# Side-chain substitutions in a nanobody against a peptidoglycan endopeptidase

The target was a peptidoglycan endopeptidase from Verrucomicrobiales.

Target sequence: MLHNGKAIPPRNAPPQVKRAIAAANSLVNKPYRLGGGHRKHYDSHYDCSGSTSFVLKEAGLLTSTRHSKLFLNYGQKGAGDWISVYAKNGHVFMVICGLRFDTTGSGRRGEGPRWRVDGRNARNFLVRHPTGL

Starting nanobody, numbered sequentially along the chain: QVQLAESGGGLVQAGGSLRLSCAASGRNSRALRMGWFRQAPGKERDFVAGIIVRAGSPYYADSVKGRFTITRDNYKNTLYLQMDSLKPEDTAVYYCKGGFFSIEENSYYRVWGQGTLVTVSS

Computed backbone of the complex, before any changes:
């Protein structure tokens, strides 16, 4: 559930999922920059893979920042119960508790990471998830 | 709490088609994601296809890509799985699964349907 552009974590969410939501919320409305979040964990700008890496690292679900291509083999195959990572060459985004966290909206390009309410075609993406989530 | 009910299963010849439906009933909860799983005899439930309701992002297991299509009718609150070019290895009990948010309880919960049997004969 979204309130003022931030996700409210479900009371029954596992701790890692609550940390992921809190981390994602901290990036809402940060501007986009290619390479953002890759040299610095705490950065002023994030790109798709930098923001995804940030969220997963804050949740304890990733040890080092990855470019989008390297998410193609992240964790386990398929959608997770709580967290799913959608990846292709050139882009990556997350779905957490059914809410999409992404640097791209349907009508805008190059926007920084935020919770998106519009749809996105994921036909060309592989879906991965952290083990047990 | 929401309840899910599958329908549309049956016996079909290899190469044939079936359309599965999953009706969601209940109130005070919002569907955030929905999907289909299947369980062949003696095996675990395997993912088939899923959709993020508000995001409109369908995704598929490799074994069904190009043959199966997942859709949702927002007005009927019904999830569909169109299955084309069916093979004997698609024989399984097919389950609908949904992820729902209860506004009143501030909780995310998952619901399974009871399943519908699909048998594909050679």
């Amino acid at each position: 559930m979204l309130h003022n552009g931030k996700a409210i974590p479900p009371r029954n969410a596992p701790p890692q999922v609550k940390r992921a939501i809190a981390a994602a919320n901290s990036l809402v409305n940060k501007p986009y920059r290619l390479g953002g979040g890759h040299r610095k964990h705490y950065d002023s700008h994030y790109d798709c893979s930098g923001s995804t890496s940030f969220v997963l690292k804050e949740a304890g679900l990733l040890t080092s920042t990855r470019h989008s291509k390297l998410f193609l083999n992240y964790g386990q195959k398929g959608a997770g119960d709580w967290i799913s990572v959608y990846a292709k060459n050139g882009h990556v985004f997350m779905v957490i508790c059914g809410l999409r966290f992404d640097t791209t909206g349907s009508g805008r390009r190059g926007e920084g990471p935020r919770w998106r309410v519009d749809g996105r075609n994921a036909r060309n993406f592989l879906v991965r998830h952290p083990t047990g989530l | 709490q929401v309840q899910l009910a599958e329908s549309g299963g049956g016996l079909v010849q290899a190469g044939g088609s079936l359309r599965l439906s999953c009706a969601a009933s209940g109130r005070n909860s919002r569907a955030l994601r929905m999907g289909w799983f299947r369980q062949a005899p003696g095996k675990e439930r395997d993912f088939v296809a899923g959709i993020i309701v508000r995001a409109g992002s369908p995704y598929y297991a490799d074994s069904v890509k190009g043959r199966f299509t997942i859709t949702r009718d927002n007005y009927k609150n019904t999830l569909y799985l169109q299955m084309d070019s069916l093979k004997p290895e698609d024989t399984a009990v097919y389950y609908c699964k949904g992820g729902f948010f209860s506004i009143e309880e501030n909780s995310y919960y998952r619901v399974w349907g009871q399943g519908t049997l699909v048998t594909v004969s050679s």

All structures and binding outcomes described here were computed, not measured.

## Step 1: R33Y+S57N

In the R33Y+S57N variant, predicted recognition of the target was poorer. The pair removed a positive charge from CDR1 and introduced an amide in CDR2. Neither design could be placed reliably on the target, so contacts offered no explanation. The starting sequence remained the baseline.

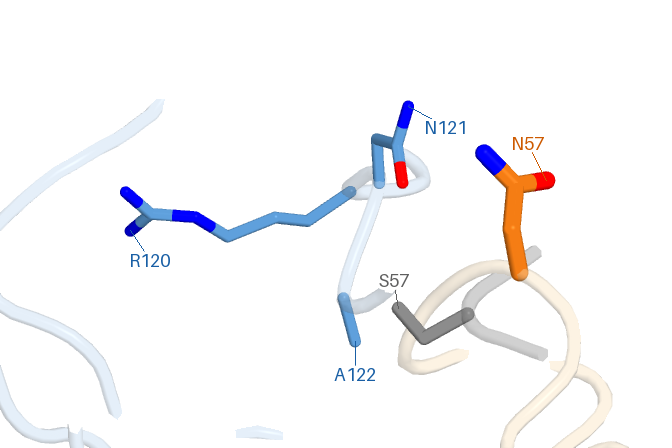
S57N near target Arg120, Asn121 and Ala122, with the old side chain gray, the new one orange and target residues blue. The close-ups each come from a single predicted structure, whose polar contacts are dashed; the description keeps to bonds found in a majority of the models.

## Step 2: A55T

If the binder underwent A55T, its complex was predicted to form less readily. Threonine added a hydroxyl and a branch in CDR2, but the binding geometry stayed uncertain and the cause unknown. Alanine was retained.

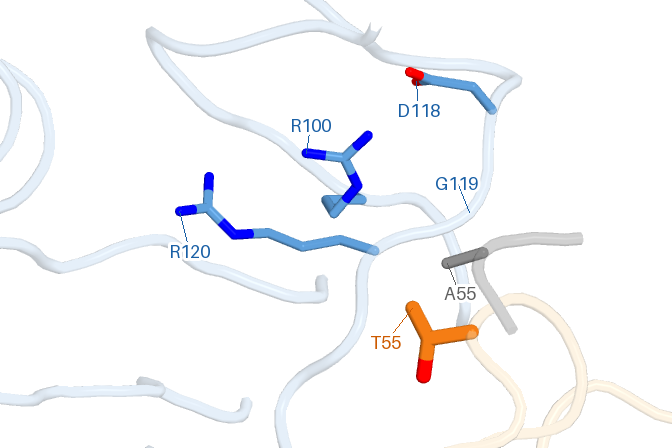
A55T near target Arg100, Asp118, Gly119 and Arg120.

## Step 3: Y108M

When Y108M was applied, modelled contact with the target strengthened, and a well-defined complex emerged. In CDR3, Met108 lay against target Pro10, Trp82 and Cys97, while its backbone hydrogen-bonded to Asn12. The flexible thioether plausibly suited this nonpolar patch. The variant became the baseline.

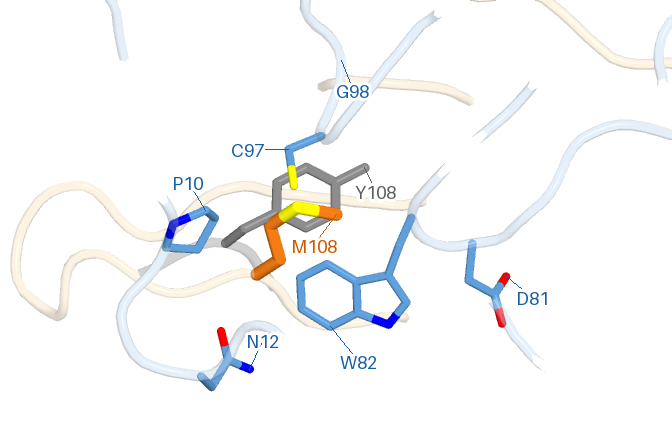
Y108M with target Pro10, Asn12, Trp82 and Cys97.

## Step 4: A55L

Once A55L was made, predicted recognition improved. Alanine had only grazed target Gly119, whereas leucine reached the rings of target Tyr86 and Phe93. The gain probably came from burying hydrophobic surface, a task less suited to the shorter, polar threonine. Leu55 was carried forward.

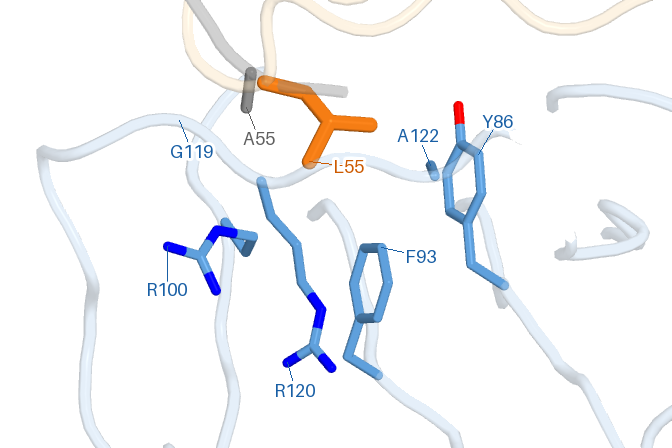
A55L with target Tyr86, Phe93 and Gly119.

## Step 5: I52F+S57D

All told, the I52F+S57D variant was predicted to bind more weakly, and it was dropped. In CDR2, Phe52 kept isoleucine's contacts with target Tyr86 and Val95 and added Ala79 and Ser84. Binder Ser57 had hydrogen-bonded to the target backbone at Arg120 and Ala122; aspartate kept only the Ala122 bond and rested against Asn121. Crowding, the added charge or the lost bond could each have been responsible.

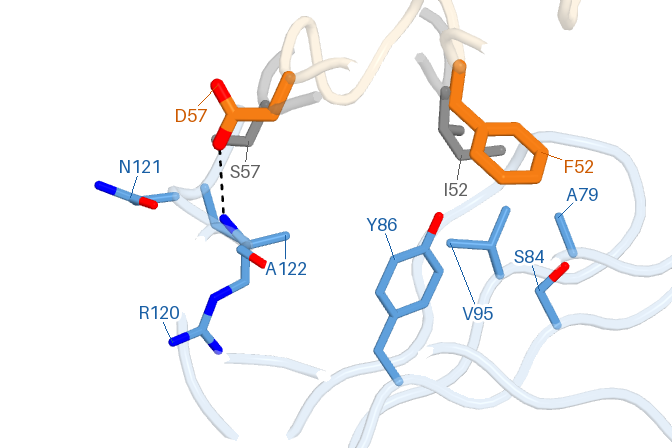
I52F+S57D with target Tyr86, Val95, Arg120, Asn121 and Ala122.

## Step 6: R54Y

R54Y was expected to weaken binding. In CDR2, Arg54 had leaned on target Leu99. Tyrosine instead met Arg100 and Val117 and hydrogen-bonded to the target backbone at Arg116 and Val117. These added contacts did not explain the decline, and arginine stayed.

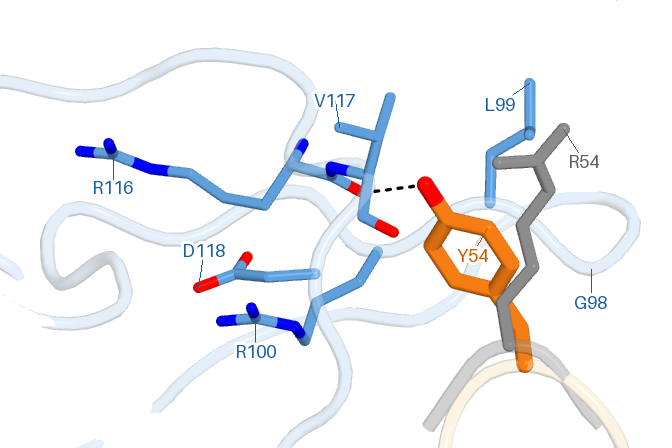
R54Y with target Leu99, Arg100, Arg116 and Val117.

## Step 7: L32M

In the L32M variant, predicted recognition was essentially intact. Leu32 of CDR1 had skimmed target Cys97 and Gly98, and methionine settled against Gly98. Elsewhere, binder Phe101 gained contact with target Met1 while binder Tyr59 lost target Ala79, perhaps an even exchange. The baseline kept leucine.

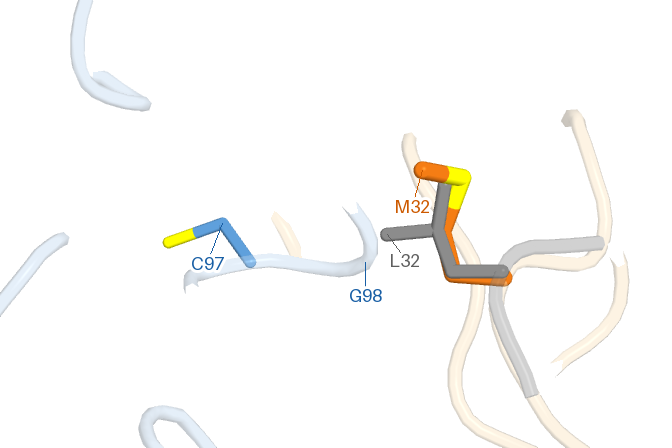
L32M beside target Cys97 and Gly98.

## Step 8: M108Y

If the binder underwent the reversion M108Y, its complex was predicted to form less readily. Tyrosine met the same target residues as methionine, but binder Arg33 lost its salt bridge to target Asp81. The rigid ring may thus have disturbed a neighbouring interaction. Met108 was retained.

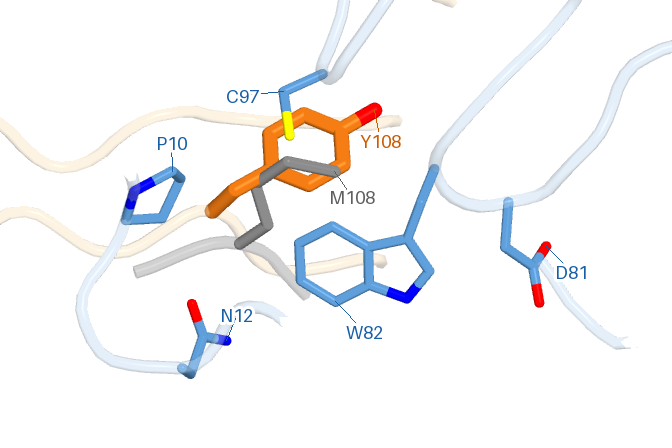
M108Y with target Pro10, Asp81, Trp82 and Cys97.

## Step 9: G99N+F101L

When G99N+F101L was applied to CDR3, computed binding strengthened. Gly99 had made no lasting contact, whereas asparagine hydrogen-bonded to both the backbone and side chain of target Asp81. Leu101 preserved phenylalanine's contact with target Pro10, although binder Met108 lost Pro10 and Cys97. The new bonds offered a plausible explanation, but this step could not separate the two substitutions. Both entered the baseline.

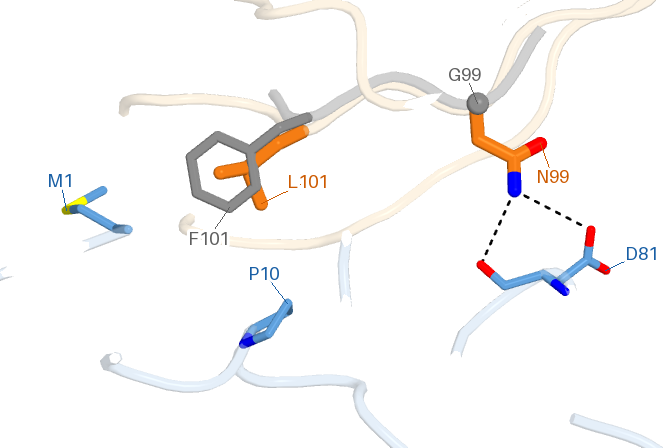
G99N+F101L with target Met1, Pro10 and Asp81.

## Step 10: I52V

With I52V made, predicted recognition improved, and valine was kept. Isoleucine had pressed against target Tyr86 and Val95, which valine only brushed. However, binder Leu55 left target Arg120 and gained Val95, binder Leu32 engaged Cys97, and binder Arg54 traded its Leu99 contact for a hydrogen bond to the Gly98 backbone. Removing one carbon may have let the surrounding loops sit better.

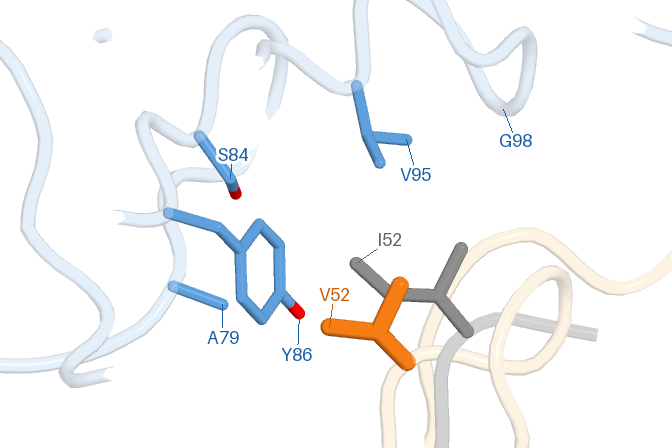
I52V with target Ala79, Tyr86 and Val95.

## Step 11: R110Y

All told, the R110Y variant was predicted to bind far more weakly. Arg110 of CDR3 had formed a salt bridge with target Asp81, which the neutral tyrosine scarcely reached. Several contacts shifted elsewhere, but the missing charge pair was the likeliest cause. Arginine remained.

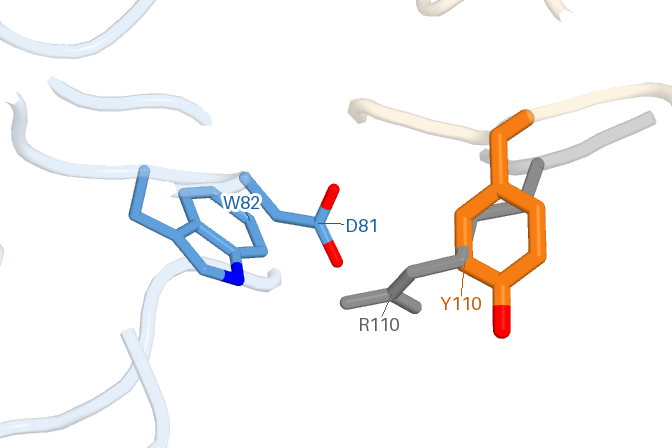
R110Y beside target Asp81 and Trp82.

## Step 12: N99G

N99G was expected to weaken binding greatly. Glycine gave up the hydrogen bond to target Asp81, and binder Met108's return to target Pro10 and Cys97 did not compensate. Because binder Leu101 stayed in place, this reversion isolated the value of Asn99, which was retained.

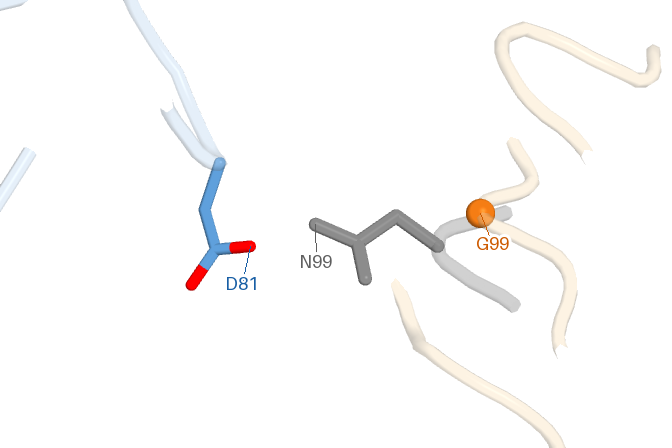
N99G beside target Asp81.

## Step 13: V52L

In the V52L variant, predicted recognition was poorer. Leucine restored close contact with target Tyr86 and Val95, but binder Leu55 lost Val95 and binder Arg54 lost its bond to Gly98. As with isoleucine, extra bulk here seemed to hinder neighbouring residues. Valine stayed.

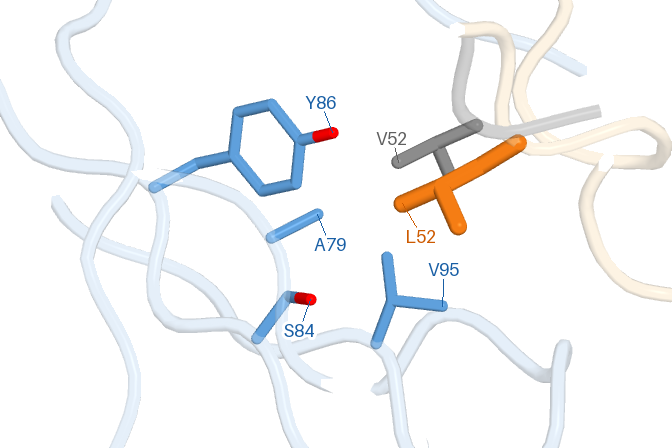
V52L with target Tyr86 and Val95.

## Step 14: R54I+E105Q

If the binder underwent R54I+E105Q, its complex was predicted to form more readily. Ile54 replaced arginine's backbone-directed hydrogen bond with packing across target Val95, Gly98, Leu99, Val117 and Asp118. Binder Val52 also closed on Val95, and binder Leu101 reached target Met1. In CDR3, Gln105 only grazed target Arg11, as glutamate had. The contacts pointed to hydrophobic burial of Ile54, though a contribution from Gln105 could not be excluded. Both were kept.

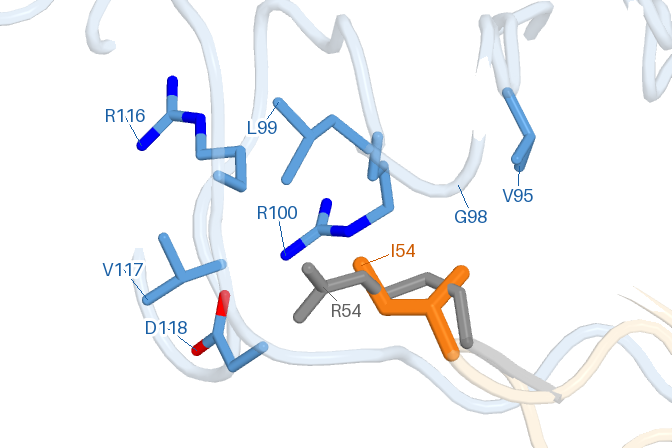
R54I with target Val95, Gly98, Leu99, Val117 and Asp118.

## Step 15: S57F

When S57F was applied, modelled binding weakened. Serine had made only glancing contact with target Ala122; phenylalanine lay against Ala122 and Arg123. Binder Ser107 gained target Asn12, while binder Leu101 lost Met1. The ring may have shifted the binder, but the contacts gave no clear cause. Serine was retained.

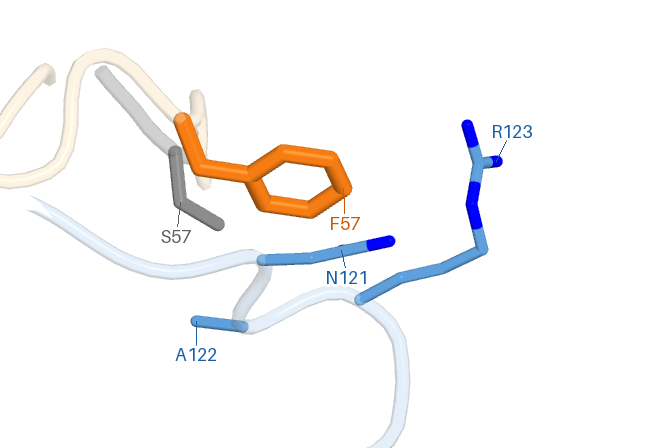
S57F with target Asn121, Ala122 and Arg123.

## The final design and the target's preferences

The best design was the baseline from step 14, carrying I52V+R54I+A55L+G99N+F101L+E105Q+Y108M. It was predicted to bind far better than the starting nanobody, through a confidently modelled interface.

Final sequence: QVQLAESGGGLVQAGGSLRLSCAASGRNSRALRMGWFRQAPGKERDFVAGIVVILGSPYYADSVKGRFTITRDNYKNTLYLQMDSLKPEDTAVYYCKGNFLSIEQNSMYRVWGQGTLVTVSS

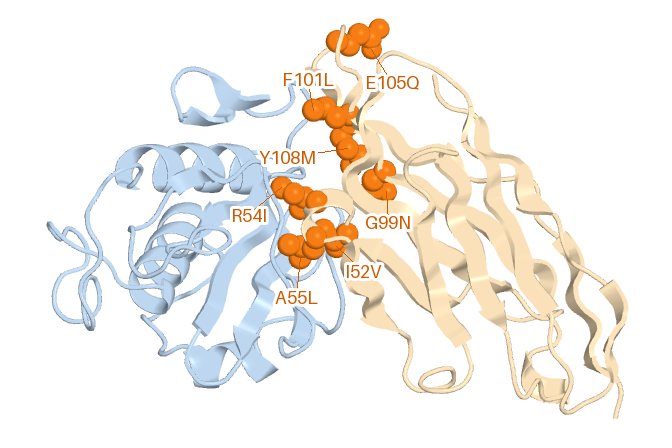
The final complex, with the target pale blue, the binder pale orange and side chains that differ from the start as orange spheres.

The predictions favored surrounding target Asp81 with positive charges and hydrogen-bond donors. Binder Arg33, Lys97 and Arg110 formed salt bridges to it, and Asn99 added a hydrogen bond. Elsewhere, framework Asp62 paired with target Lys77, and binder Asn106 bonded to the target backbone at Pro9 and Arg11, though neither position was varied.

On the nonpolar surfaces, the predictions favored aliphatic side chains matched to the available space: Leu55 against target Tyr86, Phe93 and Val95, Ile54 against target Leu99 and Val117, and a small valine at binder position 52. Flexible Met108 suited the region around target Trp82.

They disfavored extra bulk at binder position 52, aromatic rings at 54, 57 and 108, and above all the loss of Asn99 or Arg110 from the group around target Asp81.